# Design review of a minibinder against an Eikenella Panacea domain-containing protein

The target was a Panacea domain-containing protein from Eikenella.

Target sequence: MNDLAYVMAYFCKNYPHKNEISNARLTKMVYLADLFSIETRNIPITKIRWYFDNYGPYVDSIKNEAENNSIFKAIDDETIYGTPKLQIKLADNSLNLSNQSRDYDYILDKVIQETKHLNWNDFIRYVYNTNPVKQGHRYSYLNLNSAENHSKP

Starting binder sequence: QDFFEIEKDMEKLIKFAKENGGKMSDEELREFLKNFPFAYDLFELDKDATEDDVIKVLRKLGKQ

In silico complex, binder last:
């Protein structure tokens, strides 16, 4: 299992609010995983080159993985505004990740712990207040390495 | 850079939509949206969503 598929599967399995895992939420969670990994280990988890467009940190890689990898299923759903969204789940909730554990699992746990209590608006605020997004420019690639500055002492 | 600015901007977008979403033309709403790059994320729109989908959300909020 490649790193992107593992990270996605880890979040789908361990995030407590599984019905809230949309393509948009999962994409932002993978972004946070790469950011936290650079902050703590000086290397990212995935090879994604994060981009700032109409959708803050975004790439198509998460949607493509969910649609092309049989360990996932993508389910058409609606937002509270009645617009389309894509829900992502494990095809088999009994998938065993414990025999595939990674040295970066603790980073994935941190992403879950920092975000599991946030409603969508607060989650978007959290993501947009990360240094790569605050320092970034729309329609350009994000610089996760310049995000070494912390917001607290 | 500023948590307070982003939070204030989200509140401004939602308030604007509730007050004006049913009153303004599509073109006026598109021009307004240029000030809110986070609007697509805030409204949980898919990558395939269009500017028209954002406008539908603004109009739906304006009818509440």
């Amino acid at each position: 299992m490649n790193d992107l598929a593992y990270v996605m599967a880890y979040f789908c399995k361990n995030y407590p609010h599984k019905n809230e895992i949309s393509n948009a939420r999962l994409t932002k969670m993978v972004y946070l995983a790469d950011l936290f990994s650079i902050e703590t280990r000086n290397i990212p988890i995935t090879k994604i080159r994060w981009y700032f467009d109409n959708y803050g940190p975004y790439v198509d890689s998460i949607k493509n993985e969910a649609e092309n990898n049989s360990i996932f299923k993508a389910i058409d759903d609606e937002t509270i505004y009645g617009t389309p969204k894509l829900q992502i789940k494990l095809a088999d909730n009994s998938l065993n990740l414990s025999n595939q554990s990674r040295d970066y699992d603790y980073i994935l746990d941190k992403v879950i712990q920092e975000t599991k209590h946030l409603n969508w608006n607060d989650f978007i605020r959290y993501v947009y207040n990360t240094n790569p997004v605050k320092q970034g420019h729309r329609y350009s690639y994000l610089n996760l390495n310049s995000a070494e500055n912390h917001s607290k002492p | 850079q500023d948590f307070f600015e982003i939070e204030k901007d989200m509140e401004k977008l939602i308030k604007f939509a509730k007050e004006n979403g049913g009153k303004m033309s599509d073109e006026e709403l598109r021009e307004f949206l240029k000030n809110f790059p986070f609007a697509y994320d805030l409204f949980e729109l898919d990558k395939d969503a269009t500017e028209d989908d954002v406008i539908k959300v603004l109009r739906k909020l304006g009818k509440q």

All structures were predicted, and every outcome came from comparing modelled interfaces rather than from measurement.

## Binder helix 3 and the loop that follows it

The first variant, F38S/D46E, was predicted to bind better than the starting design, which could not be placed reliably on the target. In binder helix 3, Ser38 formed a hydrogen bond with target Arg138, something a phenylalanine side chain is poorly equipped to do. In the following loop, Glu46 lay against target Lys85 and Leu86 and hydrogen-bonded to target Asn23 and the Leu86 backbone, while its own backbone bonded to target Tyr55. Glutamate's extra reach may have made these side-chain contacts possible, though neither substitution was tested alone. This variant became the parent.

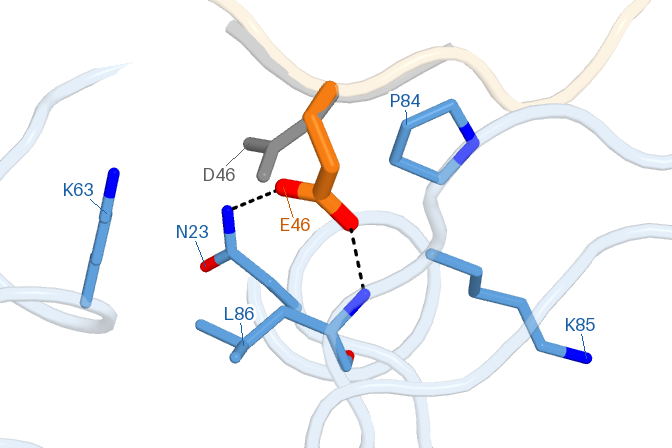
D46E is shown near target Asn23, Lys85 and Leu86, with the old side chain in gray, the new one in orange and target residues in blue. Throughout, dashed lines are the polar contacts of just the one model drawn; only those that persist from model to model count as bonds in the text.

E44Q/L61G was predicted to diminish binding sharply. In the parent, loop residue Glu44 hydrogen-bonded to target Ser22 and rested against target Lys85 and Trp120, while Leu61 of helix 4 met target Tyr81. The variant had no dependable binding mode. Removing a negative charge near a lysine could have been responsible, as could putting a flexible glycine in a helix. The parent was retained.

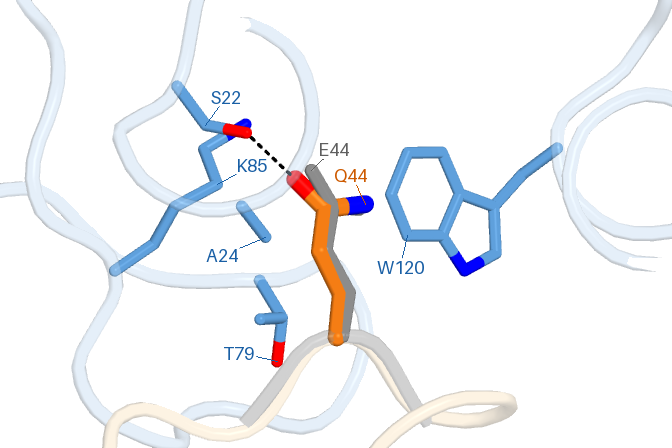
E44Q is shown with target Ser22, Lys85 and Trp120.

Y40V was expected to reduce affinity and was dropped. Valine at this helix 3 position still touched target Tyr55, as the tyrosine had, but neighbouring binder Asp41 lost its packing against target Tyr128. The smaller, β-branched side chain may have changed how the helix sat on the target.

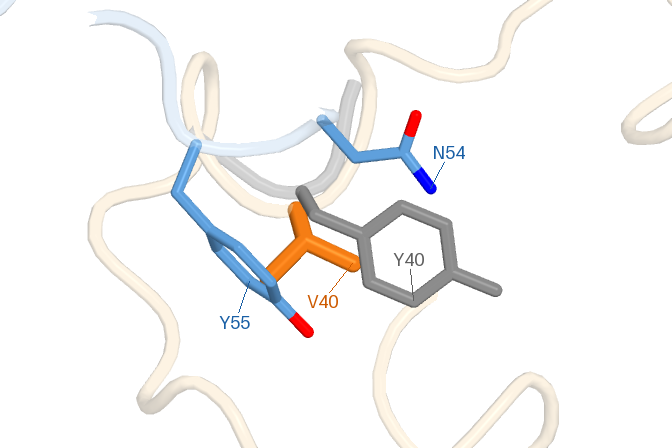
Y40V appears beside target Asn54 and Tyr55.

The F4L/L45V/E46R variant was expected to be a much weaker binder and was discarded. In the parent, Phe4 near the N-terminus lay against target Phe52 and Tyr128, Leu45 touched target Thr83, and Glu46 bonded to target Asn23, Tyr55 and Leu86. No reliable complex emerged after the substitutions. An arginine side chain cannot accept hydrogen bonds as glutamate does, which offered one explanation, but the two smaller hydrophobic residues could also have contributed.

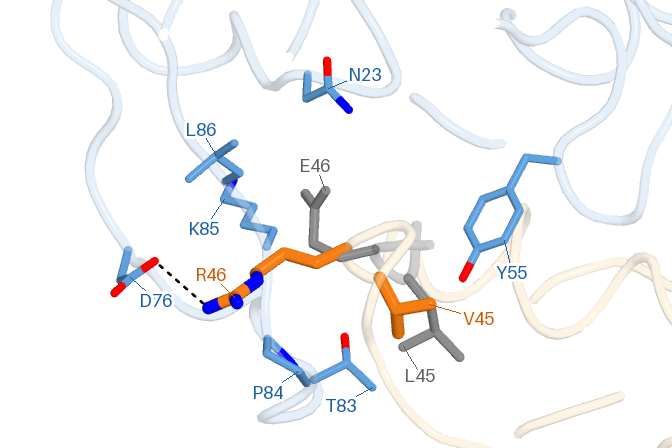
E46R and L45V are shown with target Asn23, Tyr55, Thr83, Lys85 and Leu86.

On its own, E44D was predicted to be harmful. Aspartate stayed in contact with target Trp120 and formed a salt bridge with target Lys85, but lacked the hydrogen bond to target Ser22. Negative charge alone was apparently not enough here, and the length of the side chain probably mattered too. Glu44 was kept.

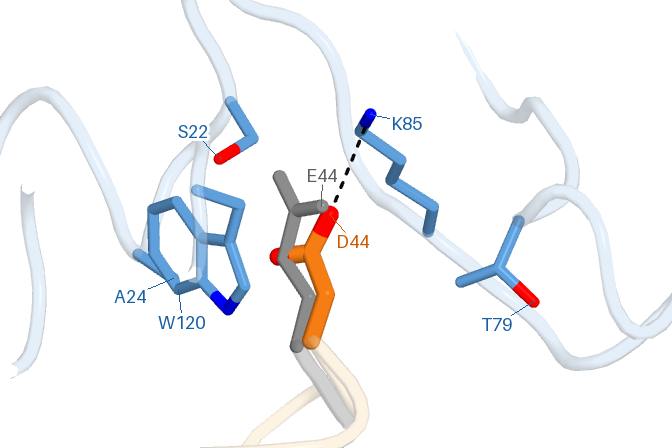
E44D is drawn among target Ser22, Lys85 and Trp120.

With E44P/K60I, the design was predicted to bind far worse. Its position on the target became uncertain. Proline removed the carboxylate that had reached target Ser22 and may have constrained the loop. In helix 4, isoleucine replaced a lysine that had touched target Tyr81 and hydrogen-bonded to the backbone of target Ile80. The effects could not be separated, and neither substitution was carried forward.

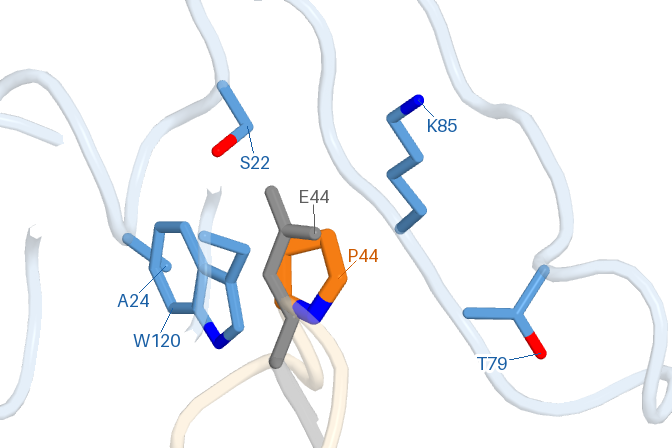
E44P is shown near target Ser22, Lys85 and Trp120.

P37K was predicted to diminish binding, so the parent stood. Both proline and lysine at this helix 3 position contacted target Arg138, and the contacts did not explain the difference. Placing a positive charge beside arginine, or losing proline's rigidity, might have been the cause.

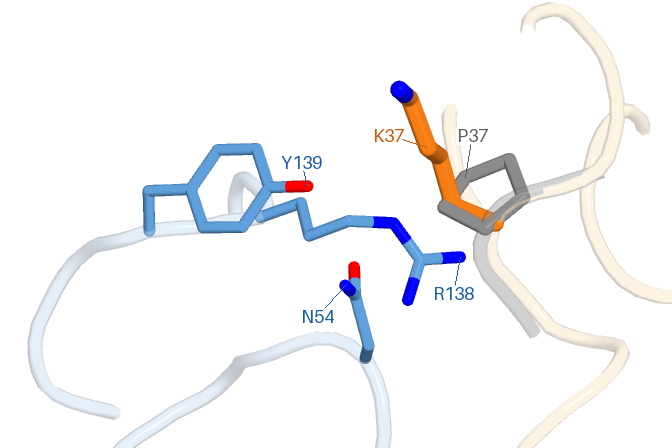
P37K appears with target Asn54, Arg138 and Tyr139.

L42I was expected to enhance affinity. Before and after the substitution, this helix 3 residue hydrogen-bonded through its backbone to target Trp120, so no new contact accounted for the gain. Isoleucine's different branching may simply have fitted the local space better. The new parent carried F38S/L42I/D46E.

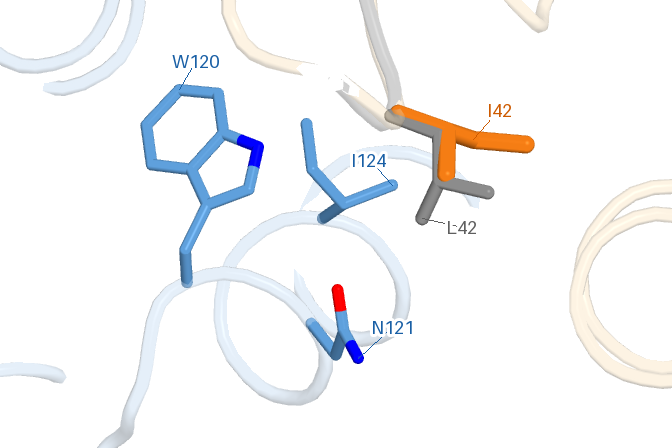
L42I is shown beside target Trp120, Asn121 and Ile124.

Y40Q/E44Y was predicted to be very harmful and was not kept. Binder Tyr40 had lain against target Tyr55, and binder Glu44 had engaged target Ser22, Lys85 and Trp120, whereas the variant found no well-defined placement. Losing an aromatic ring at position 40 and exchanging an acid for a bulky ring at position 44 were both plausible causes, since each position had already been sensitive to a single substitution.

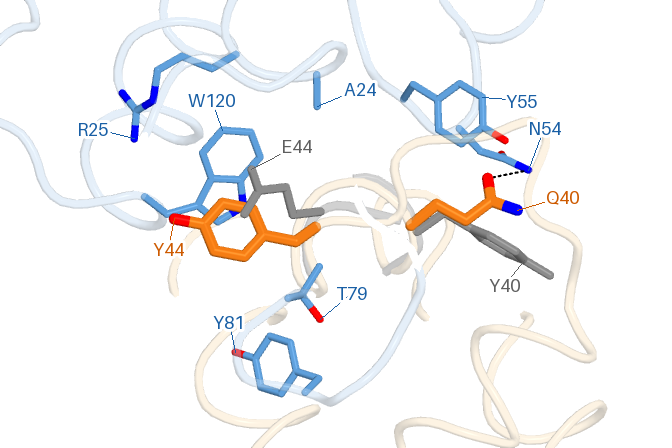
E44Y and Y40Q are drawn with target residues including Asn54, Tyr55, Tyr81 and Trp120.

## The binder's N-terminal region and central loop

A large reduction in affinity was expected for E7A/E44R. In the parent, Glu7 of helix 1 rested against target Arg125 and hydrogen-bonded to target Asn129, a bond that alanine's side chain cannot make. Arginine at binder position 44 reversed the charge next to target Lys85. Either change might have explained why the complex could no longer be modelled with confidence, and both were dropped.

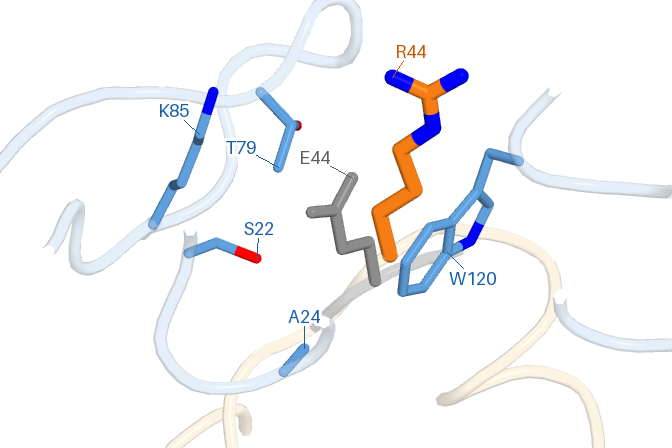
E44R is shown with target Ser22, Lys85 and Trp120.

F3W/D48G/L61I was predicted to boost binding. Binder Phe3 had only grazed target Asn129 and Lys134, whereas the larger tryptophan settled against target Lys134 and Gln135. Next to it, binder Phe4 gained packing against target Tyr128 and a backbone-to-backbone hydrogen bond with target Lys134.

In the central loop after helix 3, Asp48 had made no lasting contact, but Gly48 and its neighbour Ala49 both hydrogen-bonded through their backbones to target Tyr55. Glycine's conformational freedom may have let the loop turn toward that tyrosine. Binder Ile61 touched target Tyr81, as leucine had. No single substitution could be credited, and all three passed into the parent.

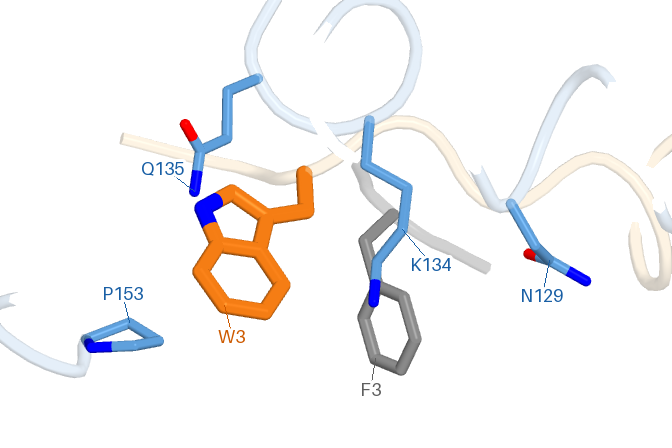
F3W appears near target Asn129, Lys134 and Gln135.

The F4I/I6L/K47A variant was predicted to bind worse and was set aside. Binder Phe4 had nestled among target Phe52, Tyr128, Lys134 and Arg138, but isoleucine held no consistent contact. Binder Ala47 still touched target Tyr55 and Tyr58, without lysine's salt bridge to target Asp53. Binder Leu6 kept contact with target Arg125 and Tyr128 and also reached target Ile124, as did binder Met10 and Ile42. Binder Lys56 lost its hydrogen bond to the backbone of target Gly82. The added hydrophobic contact apparently did not offset these losses.

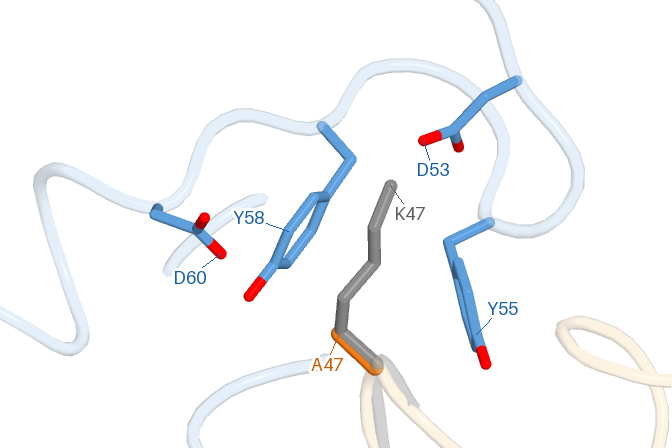
K47A is shown with target Asp53, Tyr55 and Tyr58.

## The target surface around Tyr128 and Tyr55

I6L/D41S was expected to reduce affinity. In the parent, Asp41 of helix 3 formed a salt bridge with target Lys28 and a hydrogen bond to the backbone of target Gly56. The shorter, neutral serine lost both, although it preserved the contacts with target Asn54, Tyr55, Trp120 and Tyr128 and also touched Ile124. Binder Leu6 met target Arg125 and Tyr128 as isoleucine had, but the backbone bond between binder Phe4 and target Lys134 disappeared. Either substitution could have been responsible, and the parent was unchanged.

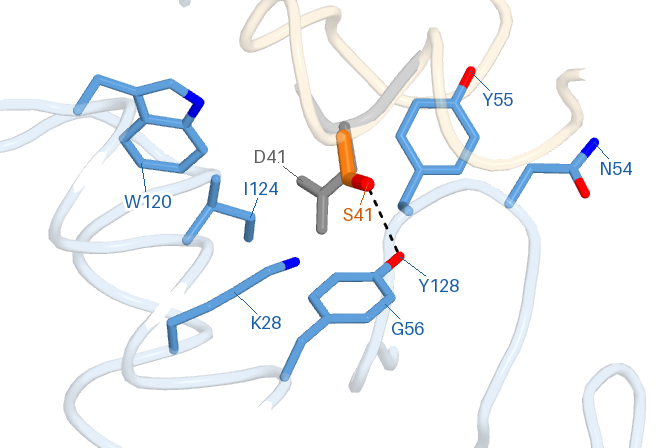
D41S is drawn among target Lys28, Asn54, Tyr55, Gly56 and Tyr128.

Q1N/F4N/D41Y was expected to make a far weaker binder. Binder Gln1 had only brushed target Gln135, while Phe4 and Asp41 had been extensively engaged, and the variant had no trustworthy placement. A small polar residue at position 4 probably suited target Phe52 and Tyr128 poorly, and tyrosine at position 41 offered bulk without a charge to pair with target Lys28. The individual effects were unresolved, and none of the substitutions was retained.

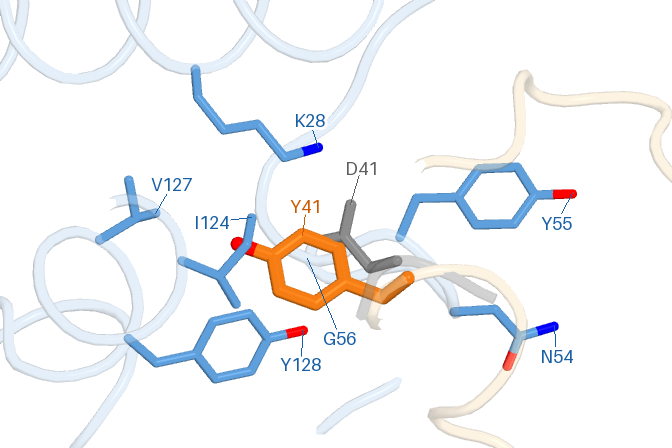
D41Y is shown near target Lys28, Tyr55, Gly56 and Tyr128.

Diminished binding was predicted for I6L/L29I/D41S, which was also dropped. Binder position 29, in helix 2, had no persistent target contact with either side chain. Ser41 again lacked the links to target Lys28 and Gly56, and binder Phe4 again lost its backbone bond to target Lys134. Binder Leu6 and Ser41 touched target Ile124, and binder Lys56 came to rest against target Gly82, apparently without compensating.

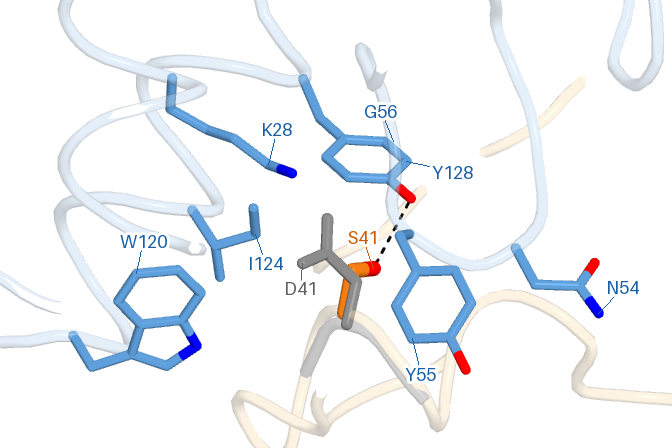
D41S appears with target Lys28, Gly56, Trp120, Ile124 and Tyr128.

I6L alone was predicted to be harmful. Leucine at this helix 1 position kept contact with target Tyr128 but traded target Arg125 for Ile124, which binder Met10 and Ile42 also touched. The backbone bond from binder position 4 to target Lys134 was lost, as in every variant containing Leu6. This suggested that isoleucine helped position the N-terminal segment. It also meant that the earlier variants containing I6L did not establish a separate cost for D41S or the other accompanying substitutions. Ile6 stayed.

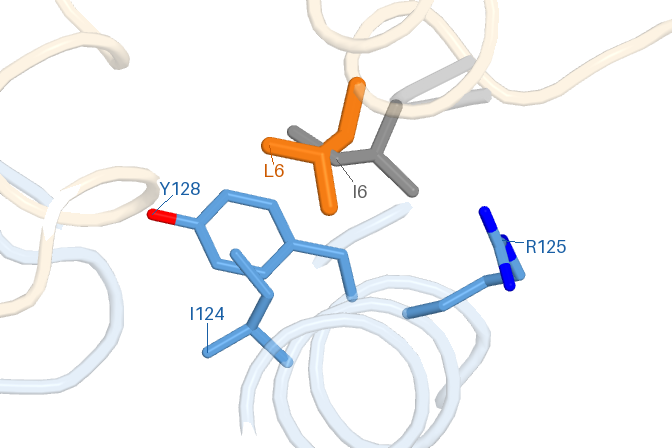
I6L is shown beside target Ile124, Arg125 and Tyr128.

A49S was predicted to be harmless, leaving binding about the same. Both residues at this loop position hydrogen-bonded to target Tyr55 through the backbone, which probably explained why an added hydroxyl made little difference. The parent kept Ala49.

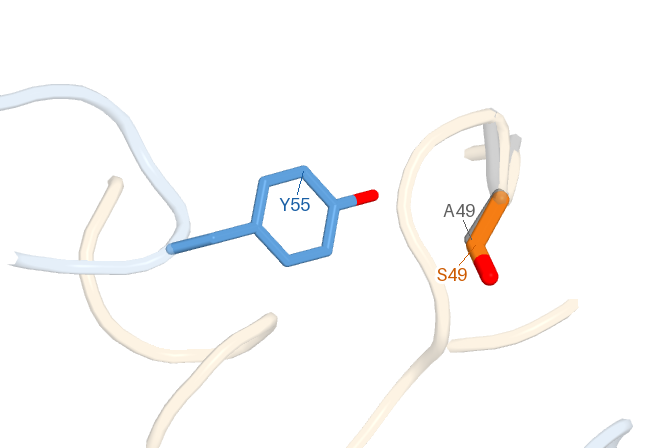
A49S is shown next to target Tyr55.

## The interface as a whole

The best design carried F3W/F38S/L42I/D46E/D48G/L61I. It was predicted to bind far better than the starting design, and its interface was modelled with confidence.

Final binder sequence: QDWFEIEKDMEKLIKFAKENGGKMSDEELREFLKNFPSAYDIFELEKGATEDDVIKVLRKIGKQ

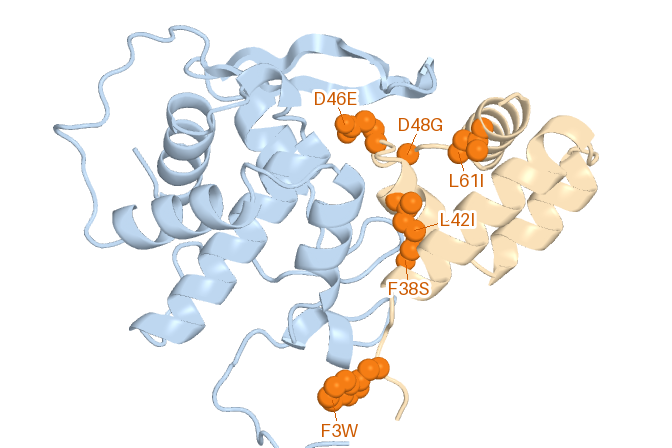
The whole final complex is shown with the target in pale blue, the binder in pale orange and the side chains that differ from the start as orange spheres.

The predictions favored an interface built around acidic residues in binder helix 3 and the following loop. Asp41 paired with target Lys28, Glu44 reached target Ser22 beside Lys85, and Glu46 bonded to target Asn23 and Leu86. Of these, only Glu44 was tested alone, and it was preferred even over aspartate. Single substitutions also supported binder Pro37, an aromatic Tyr40, and isoleucine over leucine at positions 6 and 42.

Evidence from combined substitutions favored large aromatic residues at binder positions 3 and 4 near target Lys134, a small polar residue at 38 facing target Arg138, and glycine at 48 beside target Tyr55. Binder Lys47 supplied a salt bridge to target Asp53, while binder Phe43, Val57, Lys60 and Ile61 gathered around target Tyr81. Binder position 49 accepted alanine or serine.

The predictions argued against shortening Glu44, putting lysine at 37 or valine at 40, and exchanging Ile6 for leucine. The largest predicted losses all came from combinations that removed an acid at binder position 41, 44 or 46, which made those side chains the first to preserve.